Side-chain swaps in a minibinder against PqqD

The binder covers a surface of PqqD that runs from a set of short strands and their connecting loops to a largely nonpolar patch between helices. The target is the pyrroloquinoline quinone biosynthesis peptide chaperone from Pseudomonadota, and the binder is a 93-residue miniprotein. All structures and binding outcomes here are computed, not measured.

Target sequence: MTSPTLPTPEHRYVINPLFLFRWEASQNAHVLLYPEGVVKLNASAASILKLCNGTYNVTQMVDHLSERYDGSPRELIGQSLIKFLEAADAKGWINAVA

Starting binder: SEEERLERRFRRRYREVMRELMRFYRERGLPGHPAARRLRREEERLDLDEAFRAFRRNRREARAANRAVAASDAGFAPLGVVPLPRAFFRLLL

This is the structural model for those sequences.
């Protein structure tokens, strides 16, 4: 379905199966490839998308990201994560799953 | 010439990326999906001369997008990503 789902602590996410997520050495960055274009990702966005495999809910994602970005307050990480998930869902890059 | 070398790199890389994405869809059982079928039809009609001209026209914007993404890597800042249209597959050059 195309409507975005507001993130809750229990939501899990997967990358939309039409999007190829991979490292692109020529750009020194991860990318999402799809029929209509490419998304060039920064390290933070790539770190989130690595967790979008159906394994982690939002709370667990915050735990993992807080460990990696230990110079940032957990609350700020959570706020930015939720904004990213909402935007990516709205753009169809990811889907919420149970 | 420098232009000829750039065009050869572009053509090689563009084909590689197109084939990679089509293979990705085959492996996931998606070749019948409307988006994948559209991609295959576009690949069959691909005029690489026009694709290269589009690449040339958009290089400045592509470089600006690359710089913007790199600049966004301070701390945890995941919204600093840039979606770019298909004409930019060659950003992967």
């Amino acid at each position: 379905m195309t409507s975005p789902t507001l993130p809750t602590p229990e939501h899990r996410y997967v990358i939309n199966p039409l999007f190829l997520f991979r490292w692109e050495a020529s750009q020194n960055a991860h990318v999402l490839l799809y029929p209509e274009g490419v998304v060039k990702l920064n390290a933070s966005a790539a770190s989130i998308l690595k967790l979008c495999n159906g394994t982690y809910n939002v709370t667990q994602m915050v735990d993992h990201l807080s460990e990696r970005y230990d110079g940032s307050p957990r609350e700020l990480i959570g706020q930015s994560l939720i904004k990213f998930l909402e935007a990516a869902d709205a753009k169809g890059w990811i889907n919420a799953v149970a | 010439s420098e232009e000829e070398r750039l065009e050869r790199r572009f053509r090689r890389r563009y084909r590689e990326v197109m084939r990679e994405l089509m293979r990705f869809y085959r492996e996931r059982g998606l070749p019948g999906h409307p988006a994948a079928r559209r991609l295959r039809r576009e690949e069959e009609r691909l005029d690489l001369d026009e694709a290269f001209r589009a690449f040339r026209r958009n290089r400045r914007e592509a470089r600006a997008a690359n710089r913007a993404v790199a600049a966004s890597d301070a701390g945890f800042a995941p919204l600093g990503v840039v979606p770019l249209p298909r004409a930019f597959f060659r950003l992967l050059l």

Initially, the binder's first helix lays L21, F24 and Y25 against the target's L18–L20 and L33–P35 segments. A binder loop sets F76, P78 and L79 against the target's helices, and binder V82 and L84 pair through their backbones with target K40 and V38. Each trial modifies the best design so far, and only improvements carry forward.

Trial 1, L39M/G75I/P78W/L84Y, gives a large predicted regression from the starting design. Binder P78 nestles among target S44, A45, I48, S80 and F84, whereas tryptophan finds no lasting contact, possibly because it is too bulky. Binder positions 75 and 84 also lose backbone hydrogen bonds, so no single swap can be blamed.

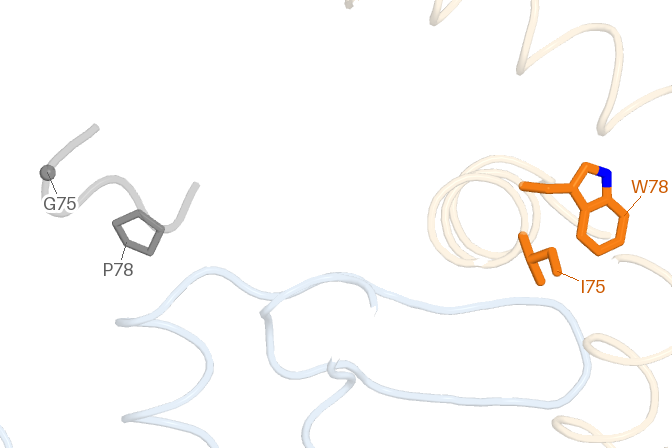
P78W and G75I, with the old binder overlaid on the new pose, old side chains gray and new ones orange; target residues, otherwise blue, are too distant to draw. Only one of the repeated predictions is pictured each time, with dashes for its possible hydrogen bonds; some don't hold up in repeat predictions, and the text doesn't count them.

Where N66S/A70E is made, in trial 2, predicted affinity climbs. Binder S66 keeps the hydrogen bond to target K40 and adds one to target Q27. Binder E70 forms a salt bridge with that lysine, where alanine made no stable contact. Either polar gain could contribute, and both swaps carry forward.

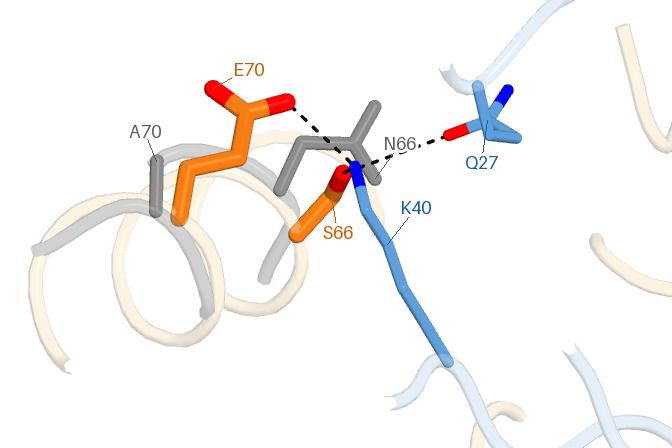
N66S and A70E with target Q27 and K40.

In trial 3, the modeled complex suggests that P78A/L84G loosens binding relative to the best design so far. The smaller binder A78 no longer reaches target I48 or S80. Binder G84 loses its backbone pairing with target V38, consistent with glycine's weak preference for strands.

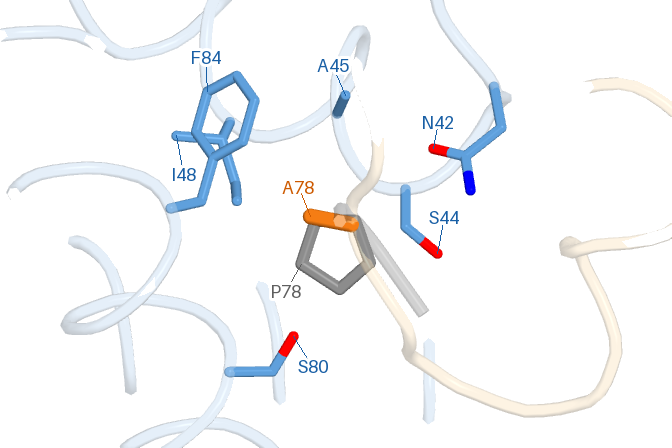
P78A with target S44, A45, I48, S80 and F84.

Trial 4, V17T/R45H/G80A/P83E, is a predicted improvement. Binder P83 only grazes the target, whereas glutamate rests against target K91 and W93 and forms a salt bridge with the lysine. Contacts at the other swapped positions are unchanged, making this charge pair a plausible but unisolated cause. All four swaps are kept.

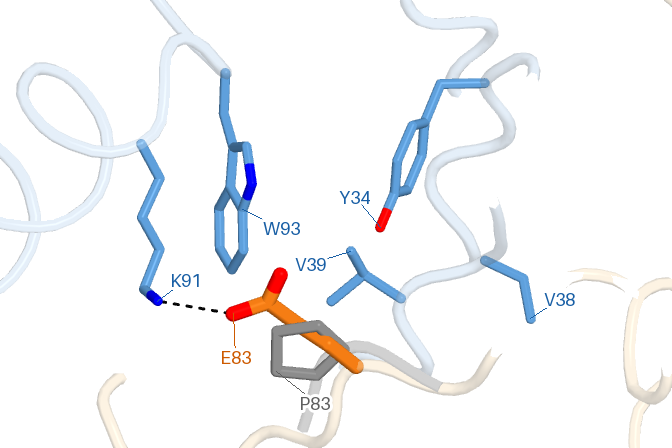
P83E with target V39, K91 and W93.

With L30M/L84Y, in trial 5, predicted affinity slips. Binder residue 30 shifts from target P17 to L18, while binder Y84 retains the backbone bond to target V38. The cost may lie elsewhere, as binder E83 and F89 lose packing against target K91 and G37, respectively.

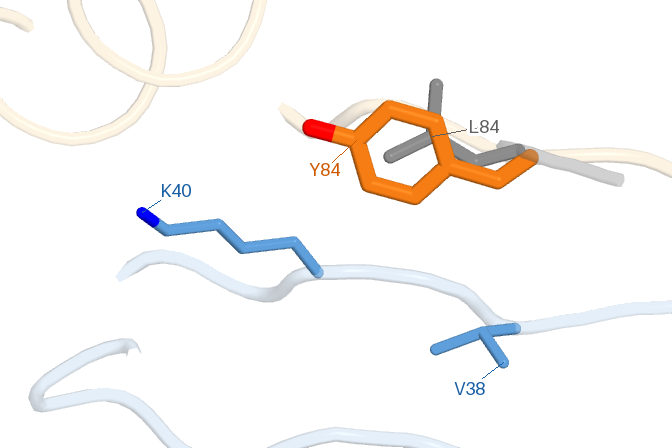
L84Y with target V38 and K40.

Modeling of trial 6 suggests that R28K/D73L/V82I/F89W greatly weakens binding. Binder W89 gains packing and hydrogen bonds around target Y34–V38, and I82 adds contact with target K40. However, leucine cannot reproduce the hydrogen bond from binder D73 to the backbone of target A43, and binder K28 only brushes target P17. Such losses may outweigh the gains.

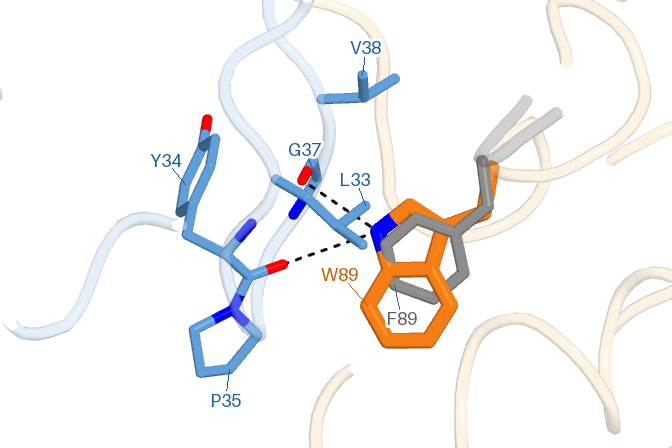
F89W with target L33, Y34, P35, G37 and V38.

Trial 7, L21V/H33E/V82I/L84Y, produces a large computed setback. Binder V21 keeps leucine's partners, but E33 gives up histidine's contact with target L18. Binder positions 82 and 84 both lose their backbone pairing, and I82 lies instead against target K91 and W93, suggesting a displaced strand.

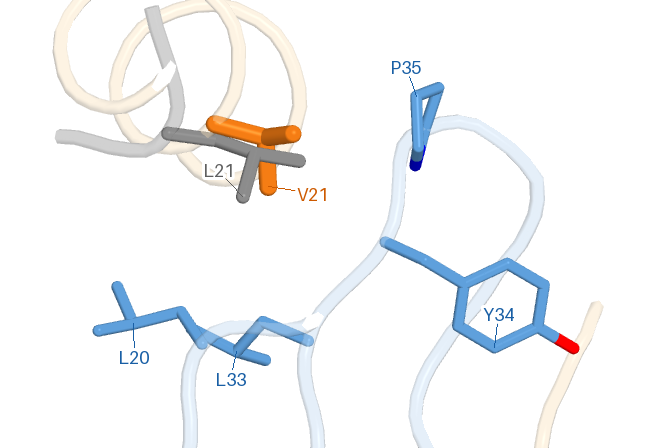
L21V with target L20, L33, Y34 and P35.

When P78H/L84F is introduced in trial 8, predicted affinity falls sharply. Binder F84 retains strand pairing and adds packing against target V38. Binder H78, however, trades proline's packing for a backbone hydrogen bond to target N42. The larger, more polar ring appears ill suited to the proline's site.

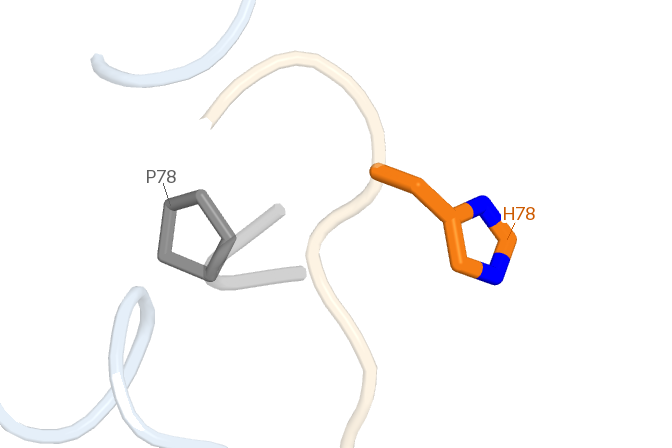
P78H, with the old binder overlaid on the new pose and no target residue near enough to draw.

For trial 9, the model suggests that E20Q/V69E/F76N/F89A severely loosens binding. The variant cannot be placed reliably on the target, so its contacts are unknown. The swaps remove the charge that pairs with target R22 and three hydrophobic side chains, including binder F76, which lay against target I48, L65, Y69 and I77. Lost nonpolar burial is one likely factor.

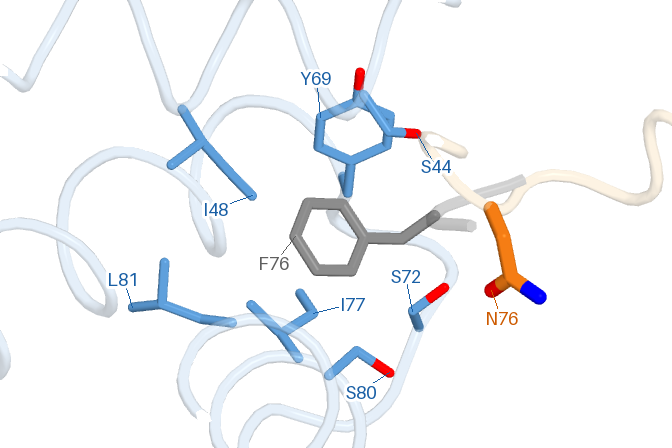
F76N, with the variant overlaid on the earlier pose, beside target I48, Y69, I77 and S80.

Trial 10, L21Y/L39V, is a large predicted regression. Both positions keep their partners, and binder Y21 adds a hydrogen bond to the backbone of target Y34. Yet binder T17 loses packing against target L33, as does binder E20 against target L20 and R22. The bulkier tyrosine may unseat the first helix.

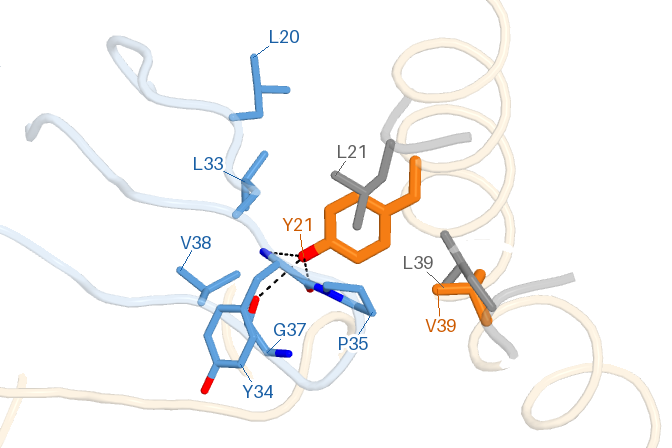
L21Y and L39V with target L20, L33, Y34 and P35.

Where F24H/A35R/L79Q/R86F is made, in trial 11, expected affinity declines. Binder H24 and Q79 gain hydrogen bonds to the target backbone but surrender packing, against target F19 for the former and target K83 and F84 for the latter. Binder positions 35 and 86 keep their main interactions. Polar bonds seem a poor substitute for nonpolar contact here.

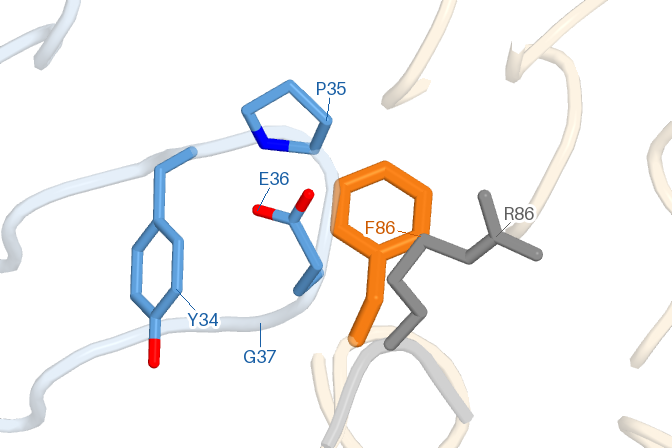
R86F with target Y34, P35, E36 and G37.

The modeled complex in trial 12 suggests that A35F/F76I loosens binding considerably. Binder F35 adds contact with target P35. Binder I76 touches target Y69, L76 and I77 but misses target S44, I48, L65 and S80, probably because a short, branched side chain cannot span what the aromatic ring covers.

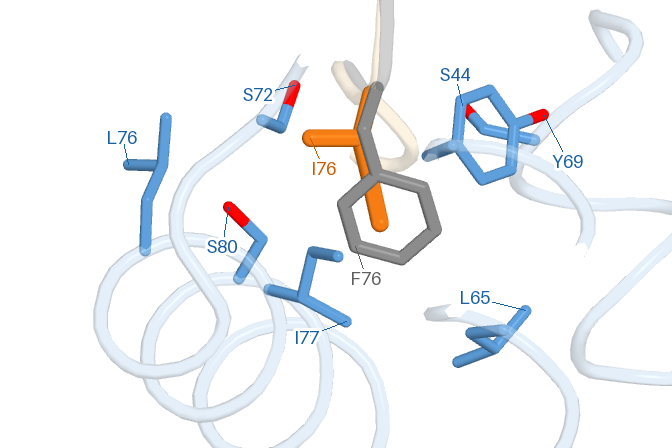
F76I with target S44, L65, Y69, L76, I77 and S80.

Trial 13, H33Y/V82A/L84I/L92R, is a predicted step backward. Strand pairing survives, and binder I84 adds packing against target V38. Binder Y33 loses contact with target L18, R92 loses a marginal contact with target Q27, and E83 no longer lies against target K91. These scattered changes do not single out a cause.

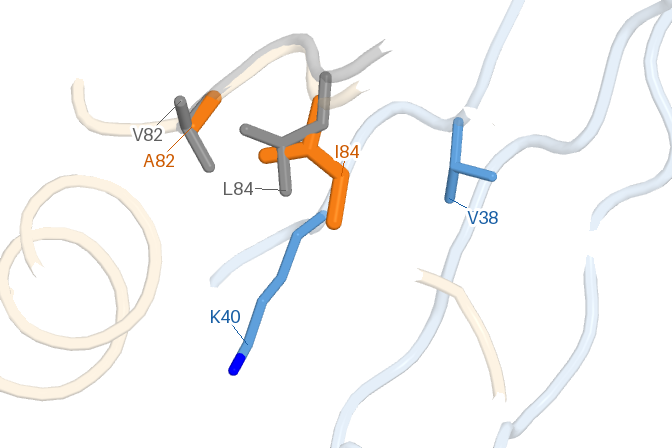
L84I and V82A with target V38 and K40.

With R26E/R90G, in trial 14, predicted affinity rises. Binder R90 pairs with target E24 but also sits near the positive target R22. Glycine removes both interactions, and binder R13 now engages target E24 and S26. Relief of repulsion may explain the gain, although binder position 26, without lasting contact before or after, could act through overall charge. Both swaps carry forward.

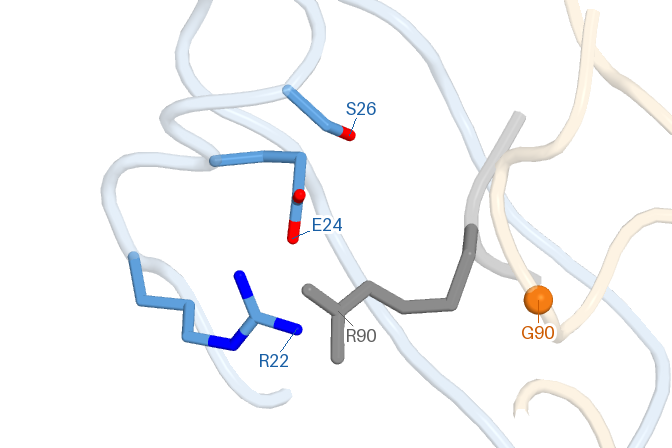
R90G with target R22, E24 and S26.

Modeling of trial 15 suggests that E20R/A77R leaves binding about the same, so neither swap is kept. Binder R77 preserves the backbone hydrogen bonds to target N42 and S44. Binder R20 still lies against target L20 and R22, but like charges replace the salt bridge. The contacts do not explain why this costs so little.

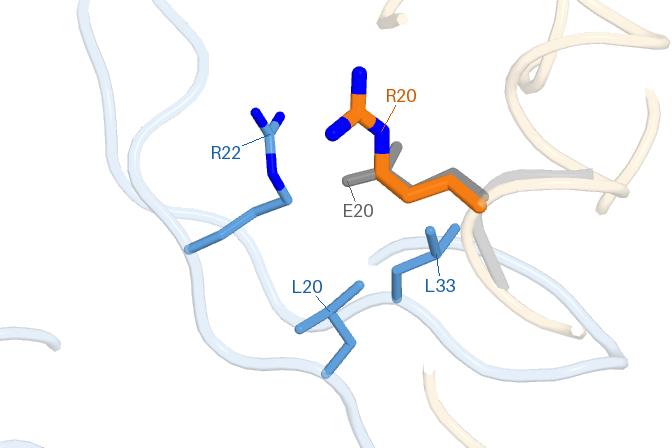
E20R with target L20, R22 and L33.

Trial 16, A77D/V82I, brings essentially no predicted change from the best design so far, which stands. Binder D77 keeps its bonds to target N42 and S44, and I82 keeps its pairing with target K40 while adding packing. These bonds use the binder's backbone, which may explain the tolerance.

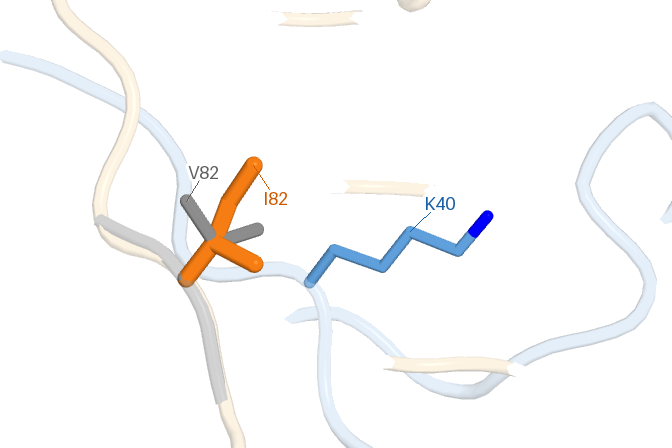
V82I with target K40.

Where F76V/P78I is made, in trial 17, computed affinity drops. Binder V76 falls short of target I48, L65 and S80, and I78 exchanges proline's packing for a backbone bond to target N42. Between them, binder A77 loses its hydrogen bonds, suggesting that the loop shifts.

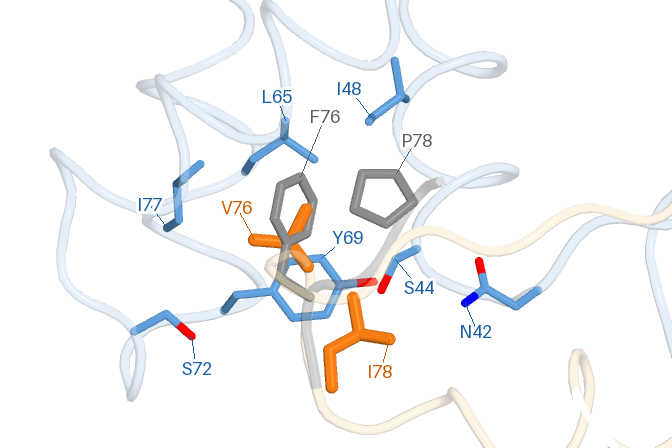
F76V and P78I with target N42, S44, I48, L65, Y69 and I77.

In trial 18, the model suggests that E70K/P78K/L84N/L93D greatly loosens binding. Charge reversal at binder position 70 removes the salt bridge with target K40, and binder K78 abandons proline's largely nonpolar site. Binder N84 keeps strand pairing, while D93 loses contact with target Q27. The two lysines are plausible, though unisolated, causes.

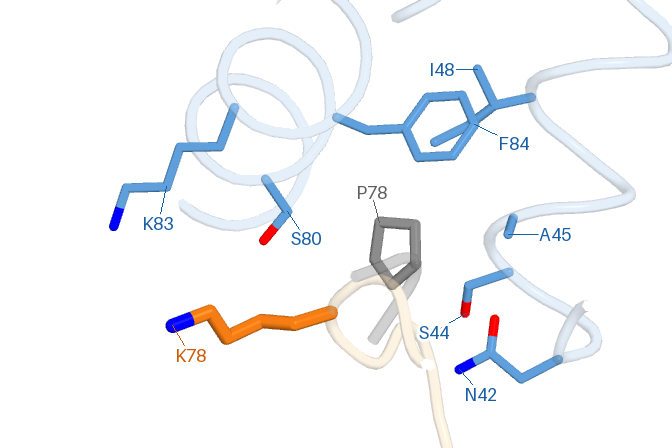
P78K with target N42, S44, A45, I48, S80 and F84.

The best design overall comes from trial 14. It carries V17T/R26E/R45H/N66S/A70E/G80A/P83E/R90G and is predicted to bind far better than the start, with a confidently modeled interface.

Final binder: SEEERLERRFRRRYRETMRELMRFYEERGLPGHPAARRLRREEEHLDLDEAFRAFRRNRREARAASRAVEASDAGFAPLAVVELPRAFFGLLL

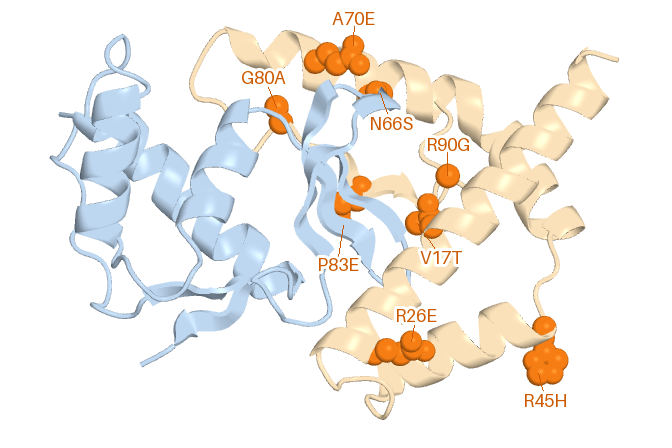
The final complex, with the target pale blue, the binder pale orange and side chains that differ from the start as orange spheres.

Because every trial combines swaps, the preferences at individual positions are inferences. The predictions favor a binder with aromatic F76 and compact P78 against the target's helices, nonpolar L79 beside them, and L21 and F24 on the first helix. They also favor an intact strand pairing with target V38 and K40. Every variant replacing binder L84 fares worse, even when that pairing survives, whereas binder positions 20, 77 and 82 tolerate some change.

Around this core, the predictions favor glutamates at binder positions 70 and 83 facing target K40 and K91, a small hydrogen-bonding residue at binder position 66, and removal of the arginine at binder position 90. They disfavor shrinking binder F76, replacing P78, resizing L21, and gaining local contacts at the expense of established packing or backbone hydrogen bonds.